Side-chain swaps in a minibinder against a DUF177 protein

The starting design was a 71-residue helical minibinder that laid its second and third helices, and the loop between them, against a DUF177 domain-containing protein from the FCB group of bacteria. All structures and binding effects described here came from computation, not experiment.

Target sequence: MFNPQTLERTGESPRRWLKNSEETPMRLIEETLSIPINSIPRGTTRESFTIQMNKVPWDIPDAELSSEEGILDLDIVRTEYEIIVKGFLEAEFTVPCARCLAPVVFTVTEEIERMYSWNPDMLSDPEVEPVSHNDGTVCILDPVREAIIFSLPAMPLCKPDCRGLCPVCGINRNFEECKHGFEA

Starting binder sequence: SRYRELLEAIENFAENLRYAAEQNDPDLAEEARQEFKEQIKEAKNLKDKEKMRDVLLEQTLAIRAYFLLNR

Predicted starting complex, target first:
């Protein structure tokens, strides 16, 4: 049986509990953007994570990764039954120019926010994402995806006066001319 | 009902984008998108927000394709 004072699982010789000075800081599981609940101390925690952007399944059509790394800045509040996550993703994506398809860089400008709870009284609250303490993690992929989607430009342009592609031959009229009337 | 209100918001967004396309007016498309985004932020049900967010993404991509192909 586990003895908390020794932290020794074998039980052959008692040992001082030695892990307090190396307590695991709050950690992020990149592949799922999940944070172990047991790594989140009560109260307010502010952490920044450098993430490898290609490890995360963003699944946002037409948006391509532009930066290899991103910075996920999180402000997390944990109470007895709740976790509130707020933050920002510092990263670059590209989308095709709406007129000529050249890549246009955008950054994530929208805030990440989500409340999680395992309080039985709040499990029916539609504004709260229910979690199980036994599952051990809060997954923040969805609110981060939401922030990226909200930051997508409706009509991205490589430049304000982009001339676009010729509808007949497909050349980029910003760099070449053809006999077809693009603006006609 | 909540479901009817959700459908109305989605239909209004689609109509506003279609109008922007008919007018060849990207500023109207951006206005429609911003209005719908605010409705998503104000929605209280996470499942409704997820649905509206998917619609936002799909319709934004469709209007871009429309402007590219019909210029």
């Amino acid at each position: 049986m586990f003895n908390p004072q020794t932290l020794e699982r074998t039980g052959e010789s008692p040992r001082r509990w030695l892990k307090n000075s190396e307590e695991t800081p709050m950690r992020l599981i990149e592949e799922t953007l999940s944070i172990p609940i047991n790594s989140i101390p009560r109260g307010t925690t502010r952490e920044s994570f450098t993430i490898q952007m290609n490890k995360v399944p963003w699944d946002i059509p037409d948006a391509e990764l532009s930066s290899e790394e991103g910075i996920l800045d999180l402000d997390i509040v944990r109470t007895e039954y709740e976790i509130i996550v707020k933050g920002f993703l510092e990263a670059e994506f590209t989308v095709p120019c709406a007129r000529c398809l050249a890549p246009v860089v955008f950054t994530v400008t929208e805030e990440i926010e989500r409340m999680y709870s395992w309080n039985p009284d709040m499990l029916s609250d539609p504004e709260v994402e229910p979690v199980s303490h036994n599952d051990g993690t809060v997954c923040i992929l969805d609110p981060v995806r939401e922030a990226i989607i909200f930051s997508l430009p409706a009509m991205p342009l490589c430049k304000p006066d982009c001339r676009g592609l010729c509808p007949v031959c497909g050349i980029n009229r910003n760099f070449e001319e053809c006999k077809h009337g693009f603006e006609a | 009902s909540r479901y009817r209100e959700l459908l109305e918001a989605i239909e209004n967004f689609a109509e506003n984008l279609r109008y922007a396309a008919e007018q060849n007016d990207p500023d109207l498309a951006e206005e429609a998108r911003q209005e719908f985004k605010e409705q998503i932020k104000e929605a209280k049900n996470l499942k409704d927000k997820e649905k509206m967010r998917d619609v936002l993404l799909e319709q934004t991509l469709a209007i871009r394709a429309y402007f590219l192909l019909n210029r």

On the binder's second helix, I40 rested against the target's F150, K37 and K41 formed salt bridges with its E110, and E30 and R33 hydrogen-bonded to its backbone. Binder residues K44 to L46 met the target loop from P126 to E129. The third helix ran from the target's E146 and I149, past P156, to R99. Each variant was made from the baseline, the best design so far, and compared with it. Swap positions always refer to the binder.

The first variant swapped R to I at position 64, on the third helix, and was predicted to bind far worse. Arginine had lain against the target's P156 and hydrogen-bonded to the backbone of P153 and A154. Isoleucine's short, branched side chain cannot make such bonds, and the variant could not be placed reliably on the target.

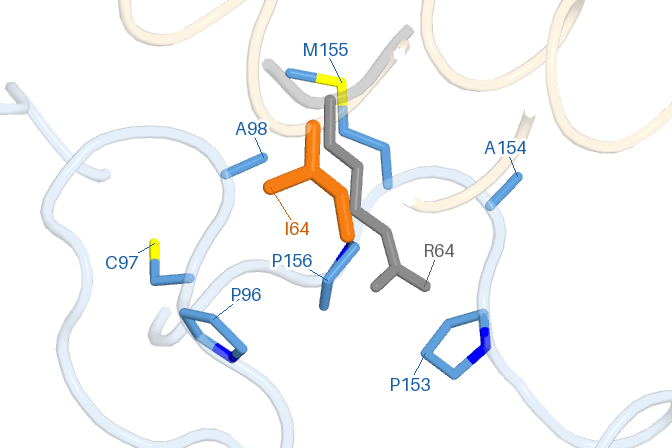
R to I at position 64 near the target's P153, A154 and P156, with the old side chain gray, the new one orange and target residues blue. These views use one predicted model apiece and draw its polar contacts as dashes; a bond that most other predictions lack is treated as absent in the text.

With R to M at position 64, the modelled interface deteriorated sharply. Methionine, long and flexible, kept the contact with the target's P156 but lost the backbone hydrogen bonds. This suggested that arginine's polar tip mattered as well as its length.

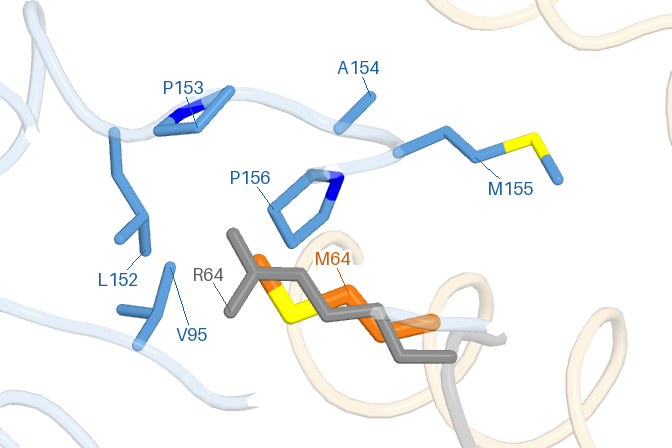
R to M at position 64, with target residues L152 to P156.

Swapping N to H at position 45, in the connecting loop, gave a much poorer predicted binder. Asparagine had rested against the target's P126, whereas the histidine variant had no dependable binding pose. That modest contact did not explain so large a loss.

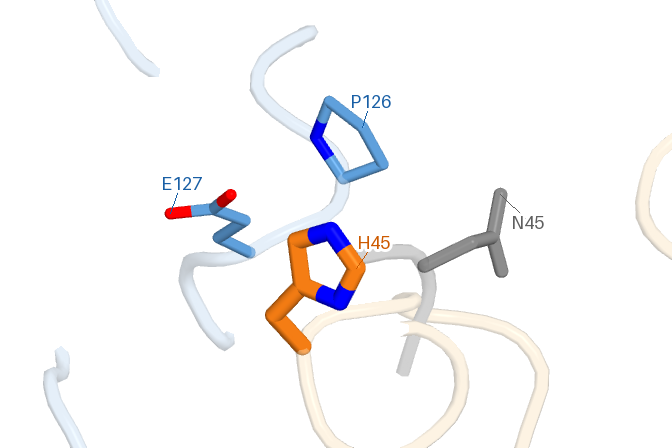
N to H at position 45, laid onto the baseline pose beside the target's P126 and E127.

The variant with L to Y at position 57 underperformed badly in silico. This third-helix leucine had fitted against the target's P61 and I149, both nonpolar. No trustworthy pose emerged with tyrosine, whose large ring and hydroxyl may have been hard to accommodate there.

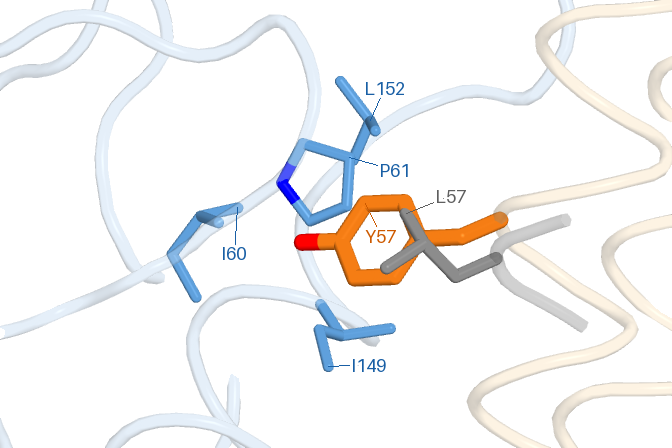
L to Y at position 57, with the target's I60, P61, I149 and L152.

Next came K to D at position 44 together with R to E at position 53, and predicted affinity was much lower. In the loop, K44 had formed a salt bridge with the target's E127, while R53, on the third helix, had paired with the target's D142 and E146. Both swaps put negative charge where acidic partners had been, a plausible reason that the binding pose became uncertain.

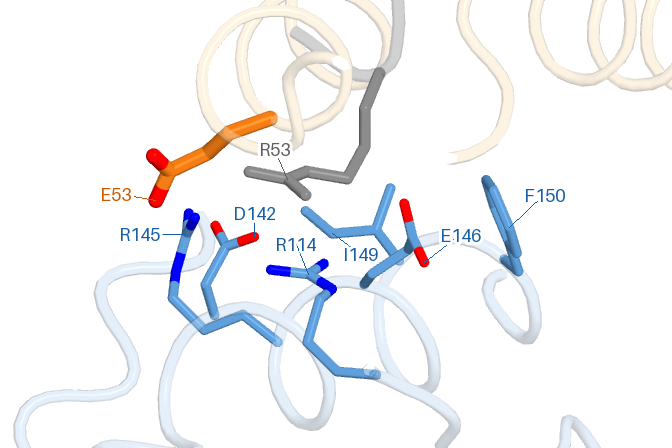
R to E at position 53, laid onto the baseline pose near the target's D142, R145 and E146.

Combining R to H at position 53 with L to Y at position 56 also made a far poorer predicted binder, with no reliable placement. Histidine is shorter than arginine and mostly uncharged, so it was unlikely to sustain the salt bridges. Tyrosine added bulk where leucine had met the target's F150. The two effects could not be separated.

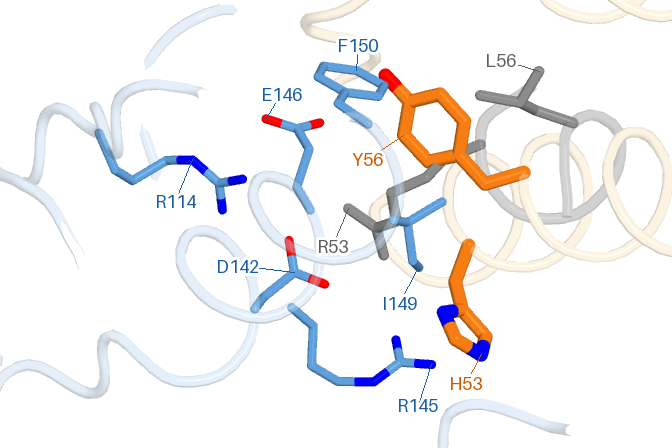
R to H at position 53 and L to Y at position 56, laid onto the baseline pose near the target's E146, I149 and F150.

On its own, R to N at position 53 was predicted to bind much worse and left the pose unresolved. Arginine had sat close to the target's positive R114 and R145, but removing that like charge brought no net benefit. Its salt bridges, and its long stem lying along the target's E146 and I149, probably outweighed any repulsion.

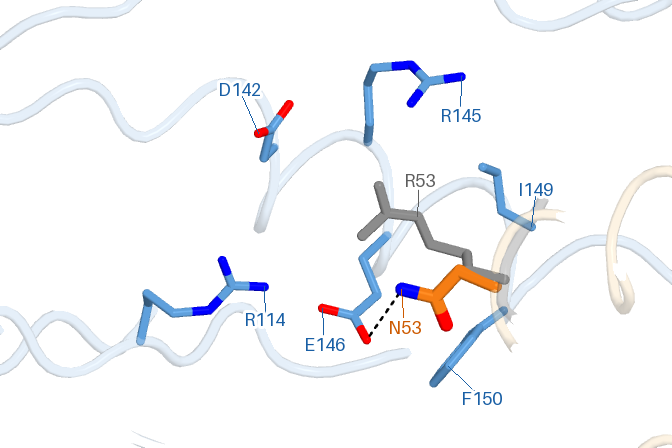
R to N at position 53, among the target's R114, D142, R145, E146 and I149.

When E to S at position 30 accompanied R to A at position 53, the modelled interface deteriorated greatly and no pose could be trusted. Glutamate had hydrogen-bonded to the backbone of the target's A154, which serine might be too short to reach. Alanine offered neither charge nor length to the target's D142 and E146. Either swap could have contributed.

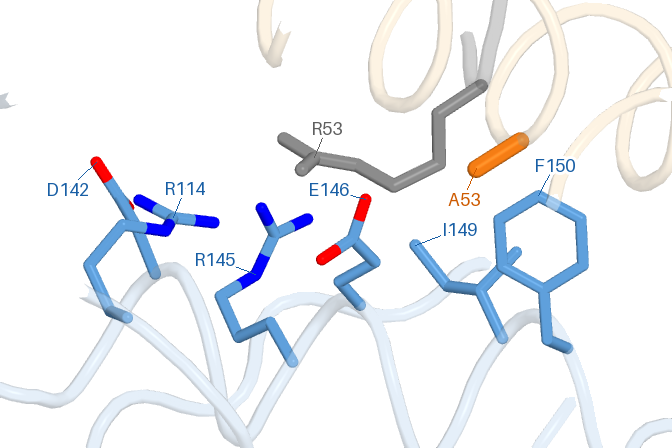
R to A at position 53, with the target's D142, E146 and I149.

A variant carrying R to G at position 53 and L to F at position 61 underperformed by a wide margin in silico. Glycine removed the salt-bridging side chain entirely, and it also tends to destabilize helices. Phenylalanine put a rigid ring where leucine had touched the target's P61 and D62. Without a credible pose, neither swap's share was clear.

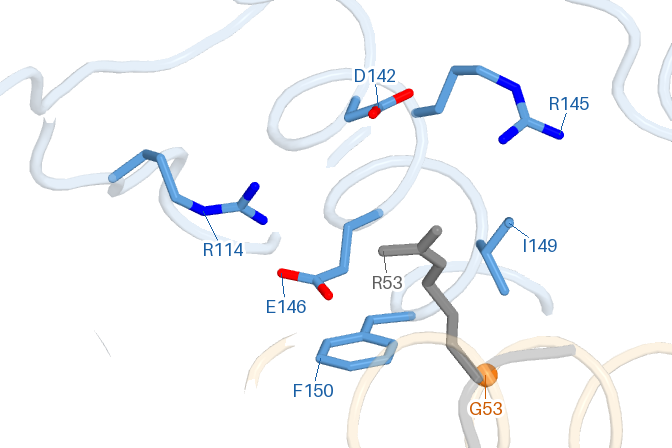
R to G at position 53, opposite the target's D142, E146 and I149.

Predicted affinity was lower with R to Q at position 64, although the drop was smaller than with isoleucine or methionine. Glutamine kept the contact with the target's P156 and added one with A98, but did not bond to the backbone of P153 or A154. A polar tip alone seemed insufficient without arginine's reach or charge.

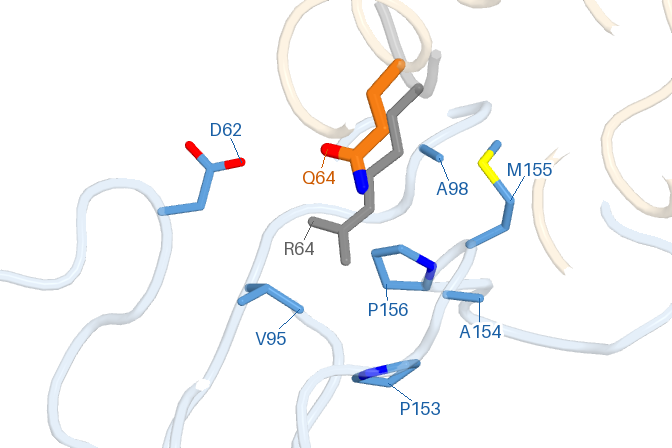
R to Q at position 64, with the target's A98, P153, A154 and P156.

The pairing of N to R at position 45 and L to M at position 68 was predicted to bind far worse. It placed a long, charged residue where asparagine had met the target's P126, and a more flexible one where leucine had met the target's R99 and L101. The variant lacked a dependable pose, and the old contacts offered no clear cause.

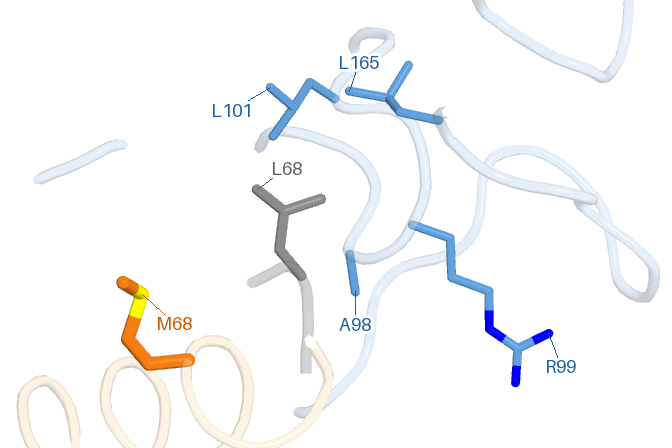
L to M at position 68, laid onto the baseline pose beside the target's R99 and L101.

Swapping E to Y at position 30 and L to H at position 57 lowered predicted affinity steeply, again leaving the placement in doubt. A bulky ring replaced the glutamate that had bonded to the target's A154 backbone, and a polar ring replaced the leucine against the target's P61 and I149. Both were plausible mismatches.

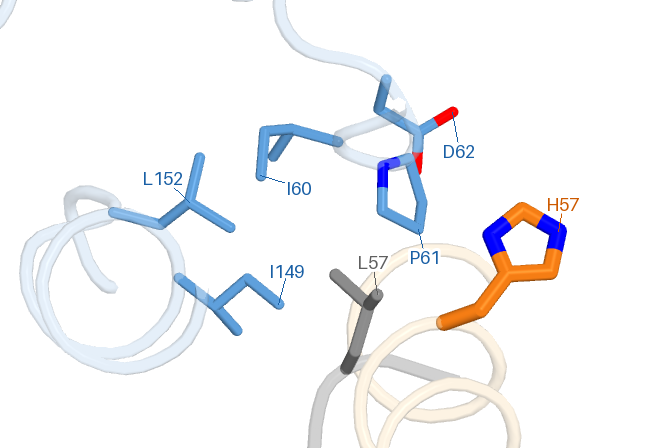
L to H at position 57, with the target's I60, P61, I149 and L152.

With L to F at position 57 and R to T at position 71, the binder's last residue, the design was a much poorer predicted binder. Phenylalanine kept the target's P61 and I149 and also reached I60 and L152, but the binder's L61 lost touch with P61. Threonine removed a like charge near the target's R99, yet only grazed that residue and F182. Wider contact did not ensure a better fit, and the contacts did not fully explain the decline.

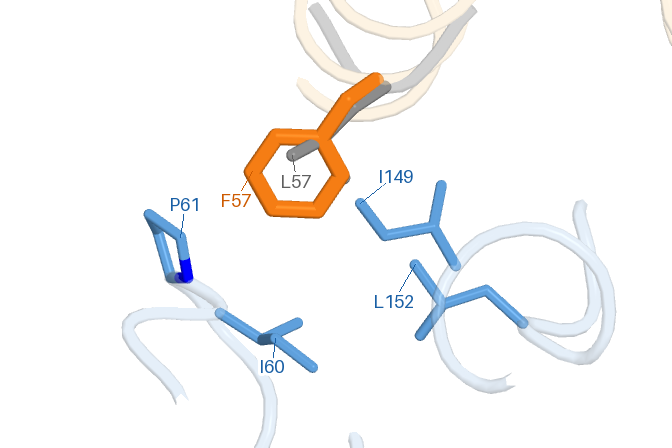
L to F at position 57, among the target's I60, P61, I149 and L152.

The modelled interface deteriorated markedly after L to E at position 46 and L to I at position 68. Glutamate kept the backbone bond to the target's P126 and gained a salt bridge with R114, but it gave up leucine's packing against E127, V128 and E129 and brought negative charge near E129. Isoleucine kept the target's L101 while trading R99 for A98. Elsewhere, binder K41 lost contact with the target's F150, and binder R53 lost its bridge to D142. The new ion pair apparently could not offset these losses.

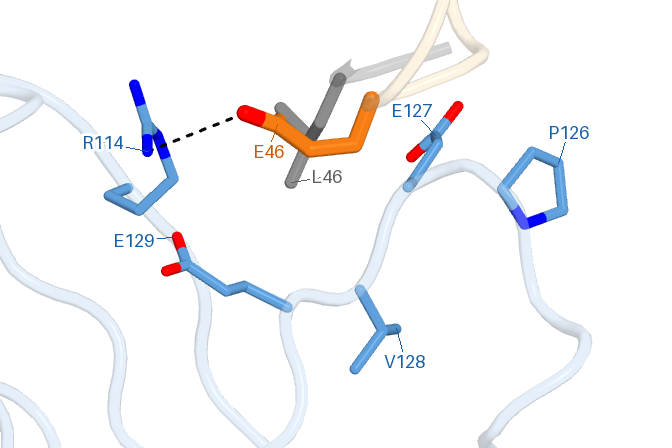
L to E at position 46, with the target's R114 and P126 to E129.

A variant with K to R at position 49, early in the third helix, was predicted to bind better. Lysine had only brushed the target's E146, whereas arginine lay against it and formed a salt bridge. Its longer reach and broad charged tip probably made this possible, despite the like charge of the target's R114 nearby. This variant became the baseline.

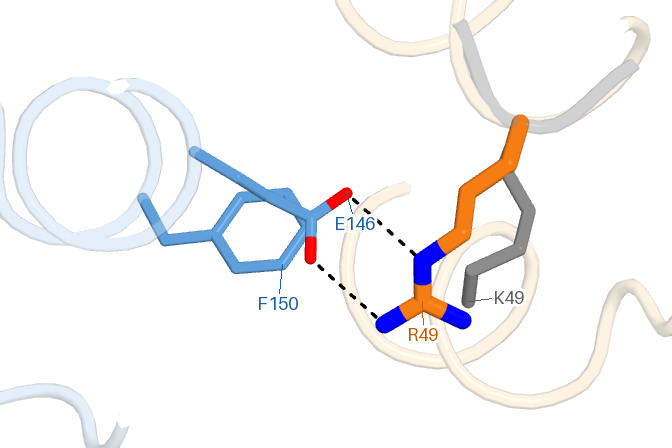
K to R at position 49, with the target's E146 and F150.

Adding F to W at position 67 and R to Q at position 71 produced a design that outperformed the new baseline in silico. Tryptophan kept phenylalanine's contact with the target's M155, reached A98 and hydrogen-bonded to the backbone of A154, as its ring NH allows and phenylalanine cannot. Glutamine removed the like charge beside the target's R99, settled against it and bonded to the backbone of R99 and L165. Elsewhere, binder K44 gained a backbone bond to the target's E127, L56 reached I149 and R64 reached V95, while L57 lost P61. Neither swap was tried alone, so the gain belonged to the pair, and both were carried forward.

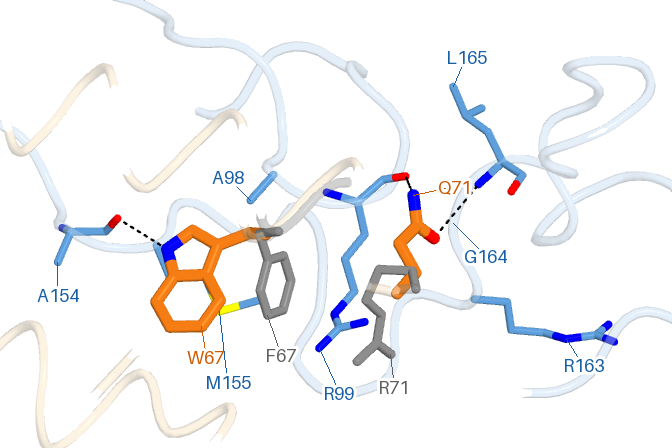
F to W at position 67 and R to Q at position 71, with the target's A98, R99, A154, M155 and L165.

Predicted affinity was far lower with N to H at position 45 and L to I at position 61, and the pose was unreliable. Asparagine had met the target's P126, and leucine its P61 and D62. The histidine swap had already caused a large predicted loss by itself, so this result said little about isoleucine.

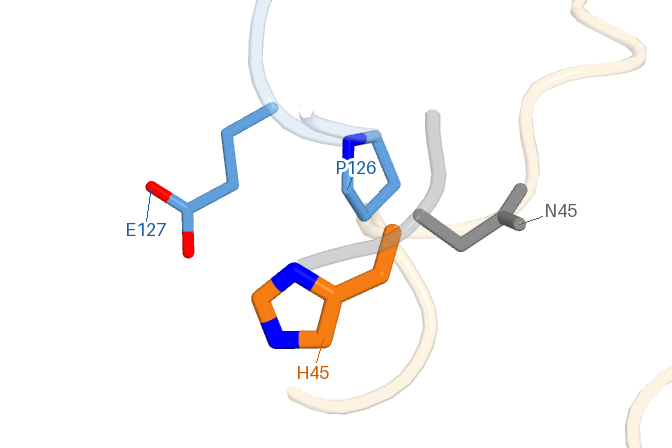
N to H at position 45, with the target's P126 and E127.

The variant combining L to I at position 46 with R to K at position 49 underperformed in silico. Isoleucine, which branches closer to the backbone, only skimmed the target's E129, where leucine had nestled against R114 and E127 to E129. Lysine held no lasting target contact, giving up the bridge to E146. Binder L57 regained the target's P61, but E30 and R33 lost backbone bonds to A154 and I149, respectively. The result agreed with the earlier preference for arginine at position 49, though it did not isolate either swap.

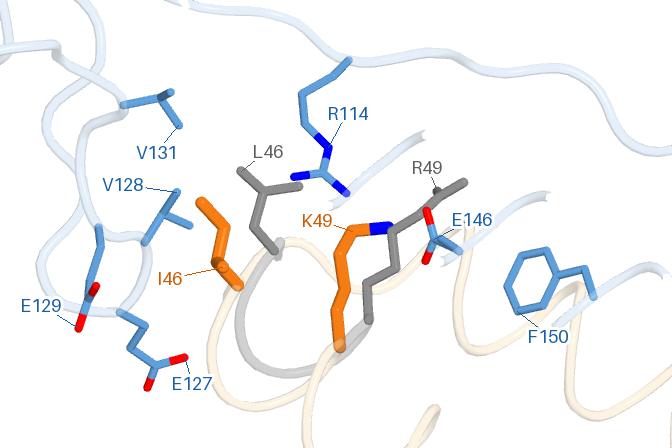
L to I at position 46 and R to K at position 49, with the target's R114, E127 to E129 and E146.

The best design overall carried K to R at position 49, F to W at position 67 and R to Q at position 71. It was predicted to bind far better than the starting design, and its interface was modelled with confidence.

Final binder sequence: SRYRELLEAIENFAENLRYAAEQNDPDLAEEARQEFKEQIKEAKNLKDREKMRDVLLEQTLAIRAYWLLNQ

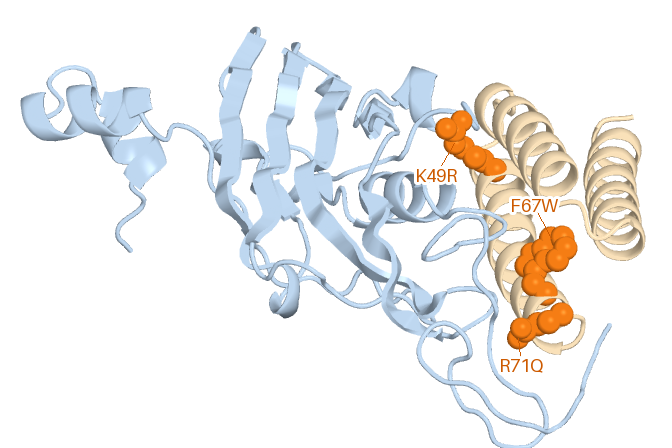
The whole final complex, with the target pale blue, the binder pale orange and side chains that differ from the start as orange spheres.

Against this target, the predictions favored arginine at binder positions 49 and 53, facing the target's acidic E146 and D142, and at position 64, reaching the backbone at P153. Single swaps supported each of these choices. They also favored W67 with Q71, which hydrogen-bonded to the target's backbone without setting a positive charge beside R99. Leucine at positions 46 and 57 and asparagine at position 45 were best retained, though the evidence at position 46 came only from paired swaps. Binder R33, K37, I40 and K41, around the target's F150 and E110, stayed in the interface but were never varied. The predictions argued against shortening or neutralizing the interface arginines at positions 49, 53 and 64, against rings at position 57 and larger residues at position 45, and against trading existing packing for a new salt bridge.